# Shaping an antibody against a cystatin-B-like protein

A phenylalanine sits on a strand of this target, with the antibody's third heavy-chain loop draped against it. To one side lie more aromatic residues and a helix, and to the other an acidic loop. The target is a cystatin-B-like protein from the loach Misgurnus anguillicaudatus, and the binder is an antibody Fv.

Target sequence: MASNWSSEKEATPEIQEICNRMKPFAEGSVGLTFSVFIAKQYIFQFNEDTHKMKYSIRVQGQDYYIHLEVAKSPVEELKFINCLLPRTADDPLPHF

Starting heavy-chain and light-chain sequences: VH: EVQLQQSGAELVRPGASVKLSCTASGFSSTKRYIHWVKQRPEQGLEWIGRINPGDGSTRYAPKFQDKATITADTSSNTAYLQLSSLTSEDTAVYYCTRLEPEEFSLREYWGQGTTLTVSS VL: DIQMTQTTSSLSASLGDRVTISCRASQDVEGLLNWYQQKPDGTVKLLIYYAKKLSSGVPSRFSGSGSGTDYSLTISNLEQEDIATYFCQQTYELPYTFGGGTKVEIK

This is the structural model for those sequences.
Amino acid sequence: MASNWSSEKEATPEIQEICNRMKPFAEGSVGLTFSVFIAKQYIFQFNEDTHKMKYSIRVQGQDYYIHLEVAKSPVEELKFINCLLPRTADDPLPHF
Amino acid sequence: EVQLQQSGAELVRPGASVKLSCTASGFSSTKRYIHWVKQRPEQGLEWIGRINPGDGSTRYAPKFQDKATITADTSSNTAYLQLSSLTSEDTAVYYCTRLEPEEFSLREYWGQGTTLTVSS
Amino acid sequence: DIQMTQTTSSLSASLGDRVTISCRASQDVEGLLNWYQQKPDGTVKLLIYYAKKLSSGVPSRFSGSGSGTDYSLTISNLEQEDIATYFCQQTYELPYTFGGGTKVEIK
């Protein structure tokens, strides 16, 4: 199926809040503590069959970038999916 | 400007077929489903079906399965609704619709509607 | 098919009133419930999706509530431009189905 991912967008305070809520899950998944965790860019995708929203977010860390993958259900429940590191600013945001 | 532009009003005879069009312009993606909806004053709004323009797959409400054929032409960003074996029950306004998701909201566009009159 | 019922087909209210429109589904639709406004000229606009979420650009005087089989649309402060017919729709399963509509008029 063709992906309907958005173009890259600059992070907003709402995207940073998603990152802040998902930070403990990301840290747990990779066994690290992030002293810097600043959202930079993101893309999103809506699935018309499942009604799920997905966010793929570029996060600036201390020494590298992090790609954060988050899903949101129609009932507004955020779910951590994956954390990919190390990344560079030029690595494309993943479609998942 | 983002819009769904539908073809003009049709006056047709019973037993004929008609093909209505819906052209999308100003959207960032050509891959969203196009839905068709029928409206009659006494019957309200009825969902006819949808097409995925990306792969041509369709789904129909059971009552329209043998009445309607939905197609799409991705080169022109146009979806079509063909109605066959027209009767007076097909006299209605027909709308096309499309979702436009935003990062924290959904927007849905509706065409202006096409009036079909089936008259002998 | 899931039947959507709006028992009130029309209502009259005064400017500034709080107006509530009800919609009942024949089975649980898990909050996958939209509200539409159709103006007298035929223009249709999505107001509310997922039972409670305000679509982009819709005035905050509109709100949605409910769960399971029972849903409501509320207009907190009725304005002249709110003269329209309001429809609910379930998007839980195909075929998607609409309520019969509730026409709102000014007294």
């Amino acid at each position: 199926m063709a992906s309907n991912w958005s173009s890259e967008k600059e992070a907003t305070p709402e995207i940073q809040e998603i990152c802040n809520r998902m930070k403990p899950f990301a840290e747990g998944s990779v066994g690290l503590t992030f002293s810097v965790f600043i959202a930079k860019q993101y893309i999103f995708q809506f699935n018309e069959d499942t009604h799920k929203m997905k966010y793929s977010i570029r996060v600036q860390g201390q020494d590298y970038y992090i790609h954060l993958e988050v899903a949101k259900s129609p009932v507004e429940e955020l779910k951590f999916i994956n954390c990919l590191l190390p990344r560079t600013a030029d690595d494309p945001l993943p479609h998942f | 400007e983002v819009q769904l532009q539908q073809s003009g009003a049709e006056l047709v005879r019973p037993g004929a077929s008609v093909k209505l069009s819906c052209t999308a312009s100003g959207f960032s993606s050509t891959k969203r489903y196009i839905h068709w909806v029928k409206q009659r004053p006494e019957q309200g709004l009825e969902w006819i079906g949808r097409i995925n323009p990306g792969d041509g797959s369709t789904r129909y409400a059971p009552k329209f399965q043998d009445k309607a054929t939905i197609t799409a032409d991705t080169s022109s960003n146009t979806a079509y609704l063909q109605l066959s074996s027209l009767t007076s029950e097909d006299t209605a306004v027909y709308y096309c619709t499309r979702l436009e998701p935003e990062e924290f909201s959904l927007r849905e566009y509706w065409g202006q509607g096409t009036t079909l009159t089936v008259s002998s | 098919d899931i039947q959507m019922t709006q028992t009130t087909s029309s209502l009259s209210a005064s400017l500034g009133d709080r107006v509530t429109i009800s919609c009942r589904a024949s089975q649980d639709v898990e909050g996958l419930l939209n509200w539409y406004q159709q103006k007298p000229d035929g223009t249709v606009k999505l107001l509310i999706y997922y039972a409670k979420k305000l679509s982009s650009g819709v005035p905050s005087r509109f709100s949605g509530s409910g769960s399971g089989t029972d849903y409501s649309l509320t207009i907190s402060n009725l304005e002249q431009e709110d003269i329209a017919t309001y429809f609910c729709q379930q998007t839980y399963e195909l075929p998607y189905t609409f309520g019969g509509g509730t026409k709102v008029e000014i007294k």

All structures and outcomes here are computed, not measured. Residues are numbered sequentially along each chain, rather than by an antibody scheme. Each design makes one change to the parent, meaning the best design so far.

## Heavy-chain H35D

Heavy-chain H35, in CDR-H1, only grazes the target's E48. With aspartate there, the design ranks worse and the parent stays. The complex cannot be modelled with confidence, so the new contacts are unknown, though an acid so near E48 could be repelled.

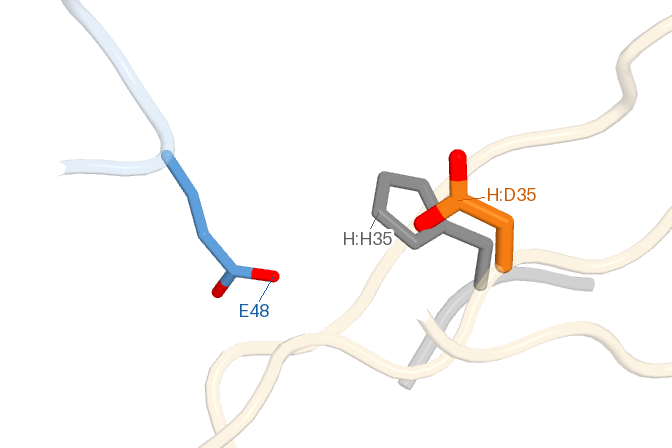
Heavy-chain H35D beside target E48, with the old side chain gray, the new one orange and target residues blue. Each close-up shows one of several predicted models, with close polar atoms joined by dashes; the text goes by what most predictions agree on, which may be fewer bonds.

## Heavy-chain T30N

Also in CDR-H1, heavy-chain T30 makes no consistent contact with the target. Asparagine is expected to enhance affinity, and this design becomes the parent. N30 has no lasting contact either, so the interface does not explain the gain.

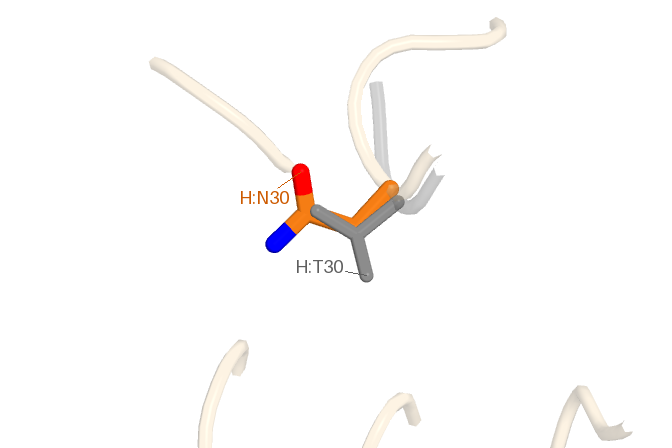
Heavy-chain T30N, with no target residue near enough to draw.

## Heavy-chain L99I

Heavy-chain L99, at the start of CDR-H3, rests against target F46 and E48. Its isomer isoleucine ranks better and is carried forward. I99 touches the same residues, while light-chain K53 loses its salt bridge to target E76. Branching closer to the backbone may improve the fit or steady the loop.

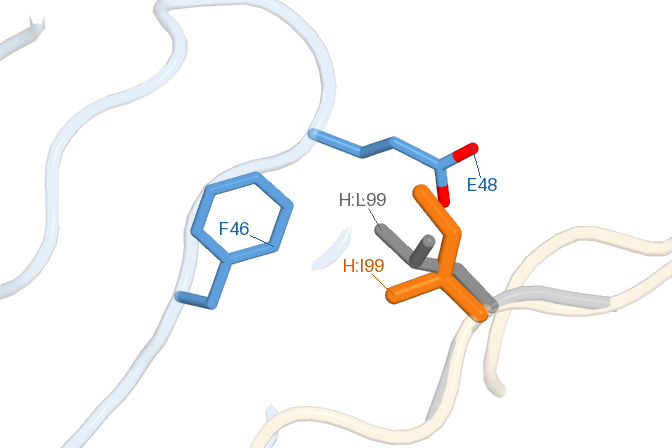
Heavy-chain L99I with target F46 and E48.

## Light-chain Y50L

In CDR-L2, light-chain Y50 lies against target H51 and P74 and hydrogen-bonds to the H51 backbone. Leucine is expected to reduce affinity, so it is dropped. L50 still touches both residues, but its side chain cannot hydrogen-bond, and light-chain T91 also loses its bond to H51. These polar losses seem to outweigh the return of the K53 salt bridge.

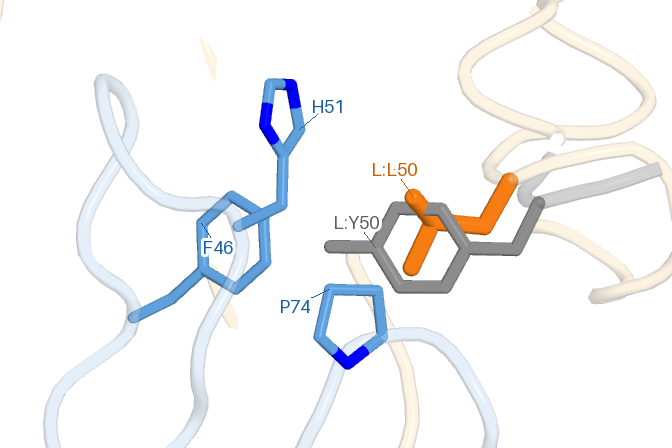
Light-chain Y50L near target F46, H51 and P74.

## Light-chain Y50G

Glycine removes the same tyrosine side chain altogether, the one that reaches target H51 and P74. This design ranks worse, and tyrosine stays. G50 merely brushes P74, so the likely cost is leaving H51 without either the ring or the hydrogen bond.

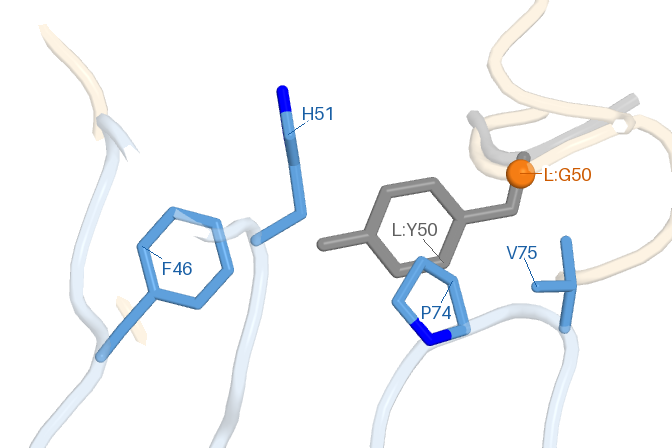
Light-chain Y50G near target F46, H51, P74 and V75.

## Heavy-chain E103P

Heavy-chain E103, in CDR-H3, lies against target Y42 and F44. It hydrogen-bonds to Y42 and, through its backbone, to target Y55. Proline is expected to enhance affinity greatly, giving a new parent.

P103 gives up the bond to Y42 but keeps both aromatic contacts and the backbone bond to Y55. The light-chain K53 salt bridge to target E76 also returns. Proline's compact ring probably suits this aromatic surface better than a charged group does, and it may hold the loop in its bound shape.

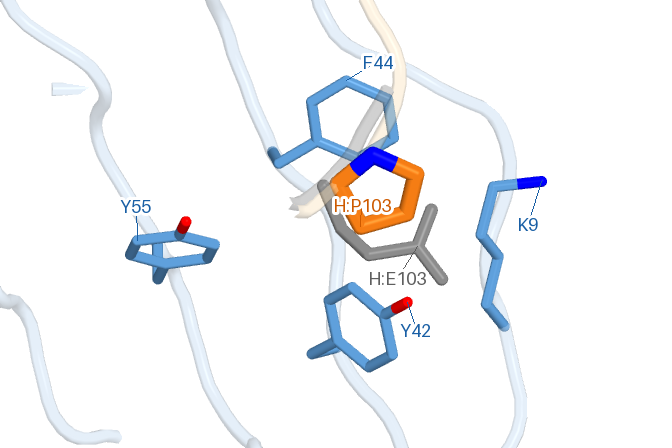
Heavy-chain E103P among target K9, Y42, F44 and Y55.

## Heavy-chain P103Y

Heavy-chain P103 now nestles against target Y42 and F44, its backbone bonded to Y55. A tyrosine in its place ranks far worse, and proline is retained. No reliable binding arrangement emerges. The large ring may not fit, and the loop loses proline's constraint.

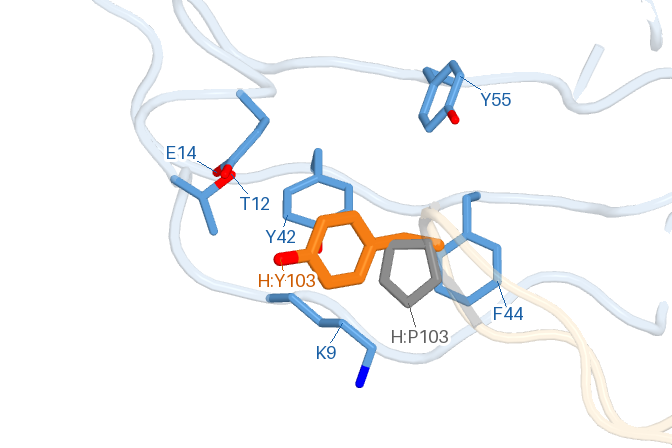
Heavy-chain P103Y among target K9, T12, E14, Y42, F44 and Y55.

## Light-chain Y96R

Light-chain Y96, in CDR-L3, makes only glancing contact with target E48. Arginine is expected to reduce affinity and is not kept. R96 forms no salt bridge with E48, remaining at its fringe. Meanwhile, heavy-chain R50 loses its salt bridge to target D49, and light-chain Y50 its bond to the H51 backbone. The added charge may unsettle existing pairings.

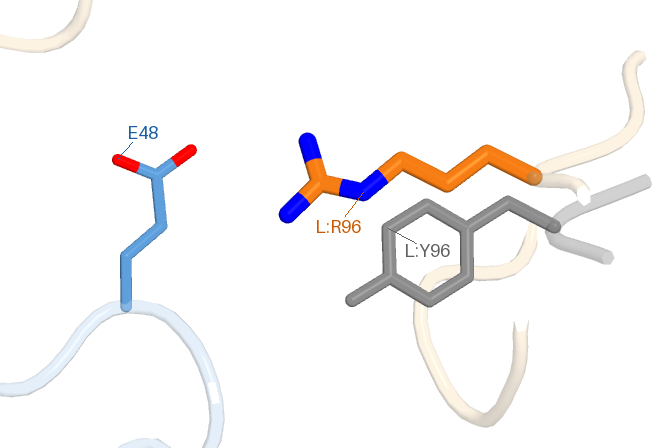
Light-chain Y96R beside target E48.

## Heavy-chain R32I

In the parent, heavy-chain R32 of CDR-H1 leans on target N4 and hydrogen-bonds to the F46 backbone. Isoleucine leaves the ranking about the same, and the parent stands. I32 only skims N4 and E48, which suggests that the arginine's contacts add little.

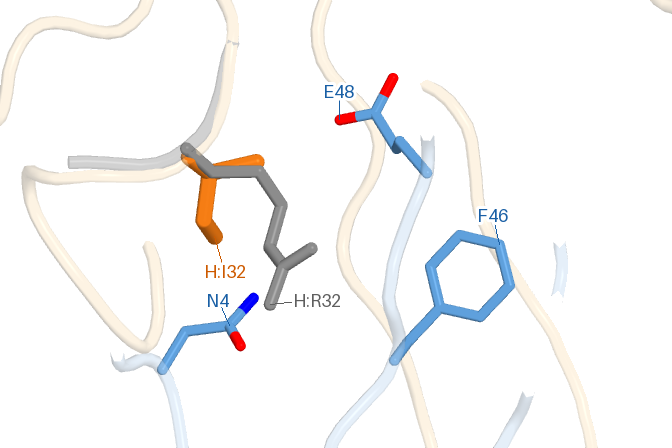
Heavy-chain R32I near target N4, F46 and E48.

## Light-chain T91S

Light-chain T91, in CDR-L3, uses its backbone to hydrogen-bond to target H51. Predicted affinity is essentially unchanged with serine, so threonine remains. S91 makes the same bond, as one might expect when only a side-chain methyl group is removed.

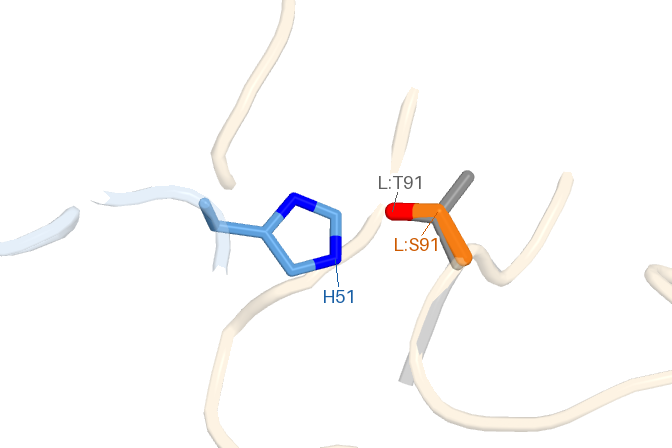
Light-chain T91S beside target H51.

## Heavy-chain P103L

Leucine is another nonpolar option for heavy-chain P103, the proline against target Y42 and F44. The change is expected to reduce affinity sharply and is set aside.

L103 keeps the backbone bond to Y55 but leaves Y42 and F44 for target E14, I15 and Y55. Its neighbor, heavy-chain F104, loses contact with I15 and Y55. Leucine appears to intrude on the phenylalanine's space. Together with the tyrosine result, this suggests that position 103 needs proline's size and rigidity, beyond simple hydrophobicity.

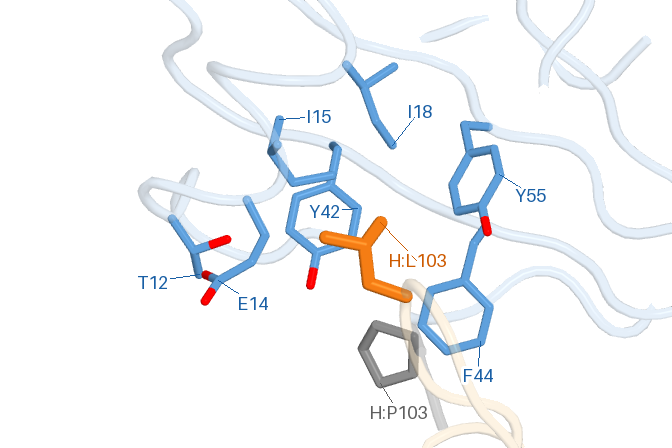
Heavy-chain P103L among target T12, E14, I15, I18, Y42, F44 and Y55.

## Heavy-chain P101L

Earlier in CDR-H3, heavy-chain P101 sits against target F46. With leucine, the design ranks far worse, and the parent is kept.

L101 reaches further, touching target F44 and M53 as well as F46. However, heavy-chain L106 loses F46, heavy-chain H35 loses the hydrogen bond it makes to target E48 in the parent, and other polar contacts rearrange. The wider reach probably comes at the expense of the loop's shape.

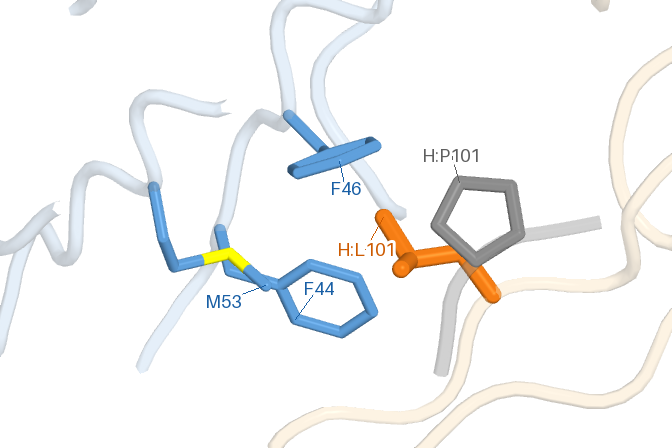
Heavy-chain P101L with target F44, F46 and M53.

## Heavy-chain Y33F

Heavy-chain Y33, in CDR-H1, lays its ring along target E48 and D49 and hydrogen-bonds to D49. Phenylalanine is expected to reduce affinity, so Y33 stays. F33 preserves the ring contacts but loses the bond, pointing to the hydroxyl as a useful partner for this acidic loop.

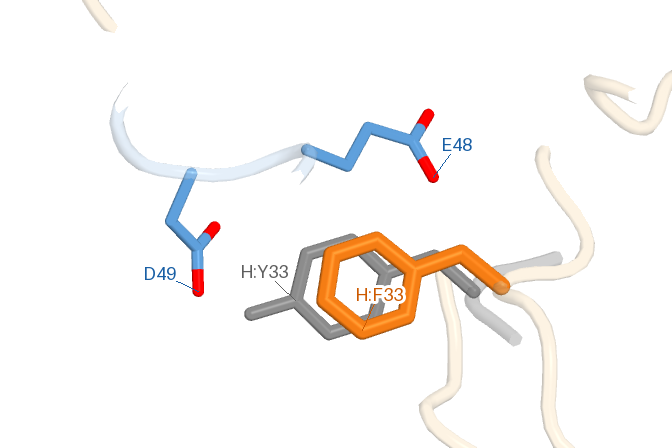
Heavy-chain Y33F with target E48 and D49.

## Light-chain Y50D

Aspartate puts a short, charged side chain where light-chain Y50 covers target H51 and P74 and bonds to the H51 backbone. The design ranks about level with the parent, which is retained.

D50 loses P74, and the light-chain T91 and heavy-chain R32 hydrogen bonds disappear. Yet it still touches H51 and makes its own hydrogen bond to it. Leucine and glycine make no such bond, so a polar link to H51 may be what matters most here.

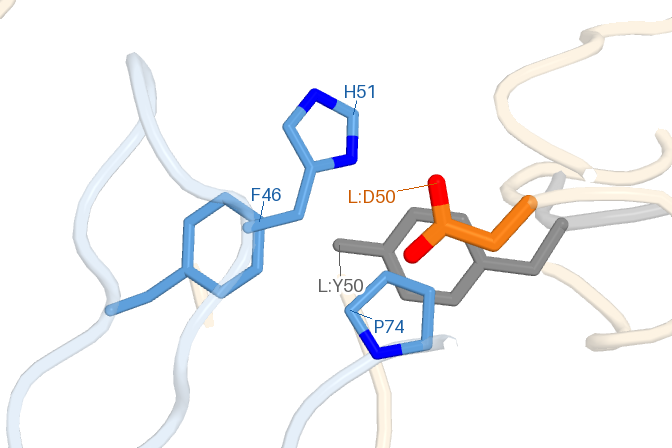
Light-chain Y50D near target F46, H51 and P74.

## Heavy-chain Y33Q

Glutamine offers a polar group without a ring in place of heavy-chain Y33, which contacts target E48 and D49 and bonds to D49. It ranks worse and is not adopted.

Q33 still bonds to D49 and adds a backbone bond to E48, but no longer lies against D49. Heavy-chain R32 gains a salt bridge to E48, while H35 loses its bond there. Taken with Y33F, this suggests the position benefits from both ring and hydroxyl.

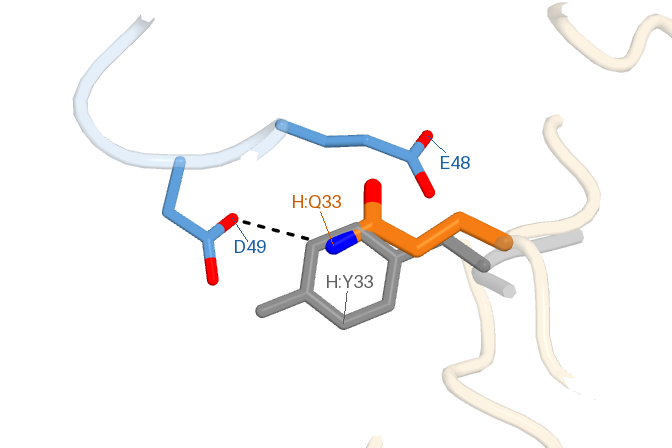
Heavy-chain Y33Q with target E48 and D49.

## Heavy-chain F104Y

Heavy-chain F104, in CDR-H3, tucks between the target's helix residues E14, I15 and I18 and its strand residue Y55. Adding a hydroxyl is expected to reduce affinity steeply, and phenylalanine stays.

Y104 gains a hydrogen bond to target T12 but loses I18 and Y55, and the light-chain K53 salt bridge breaks. The hydroxyl likely keeps the ring from settling into this largely nonpolar pocket.

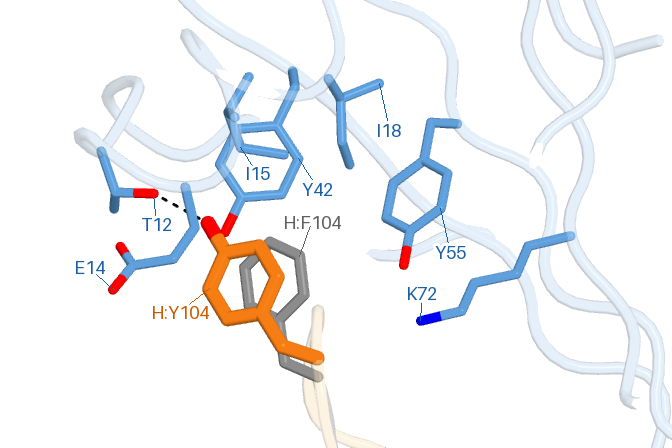
Heavy-chain F104Y among target T12, E14, I15, I18, Y42, Y55 and K72.

## The resulting design

The best design carries heavy-chain T30N, L99I and E103P, with the light chain unchanged. It ranks far better than the start, and its interface is modelled with confidence.

Final sequences: VH: EVQLQQSGAELVRPGASVKLSCTASGFSSNKRYIHWVKQRPEQGLEWIGRINPGDGSTRYAPKFQDKATITADTSSNTAYLQLSSLTSEDTAVYYCTRIEPEPFSLREYWGQGTTLTVSS VL: DIQMTQTTSSLSASLGDRVTISCRASQDVEGLLNWYQQKPDGTVKLLIYYAKKLSSGVPSRFSGSGSGTDYSLTISNLEQEDIATYFCQQTYELPYTFGGGTKVEIK

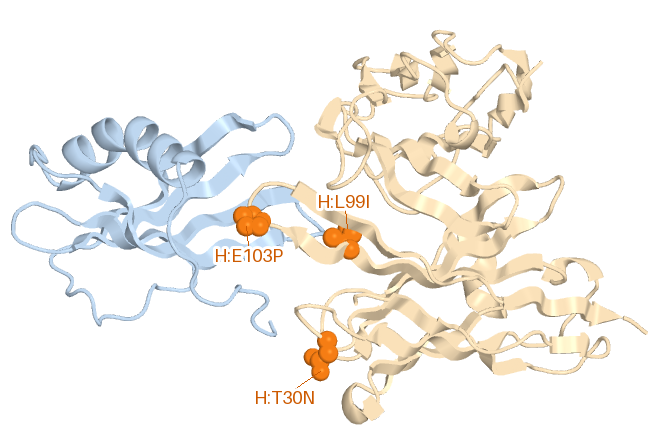
The whole final complex, with the target pale blue, the binder pale orange and side chains that differ from the start as orange spheres.

## What this target wants

The predictions favor a compact, largely nonpolar CDR-H3. Heavy-chain I99, P101 and L106 gather around target F46, P103 meets Y42 and F44, and F104 fills the pocket by I15, I18 and Y55. The largest predicted losses come from replacing either proline with something bulkier or adding a hydroxyl to F104.

Around that core, the predictions favor specific polar partners. Target E48 and D49 suit a tyrosine at heavy-chain 33, supported by H35 and R50. Target H51 suits a hydrogen-bonding side chain at light-chain 50, either tyrosine or aspartate. Heavy-chain 32 and light-chain 91 tolerate the changes tried, and asparagine is preferred at heavy-chain 30 for reasons the contacts do not show.

The models argue against aspartate at heavy-chain 35 and arginine at light-chain 96, both near E48. They also give little reason to chase an extra contact or salt bridge if it disturbs the fit of CDR-H3.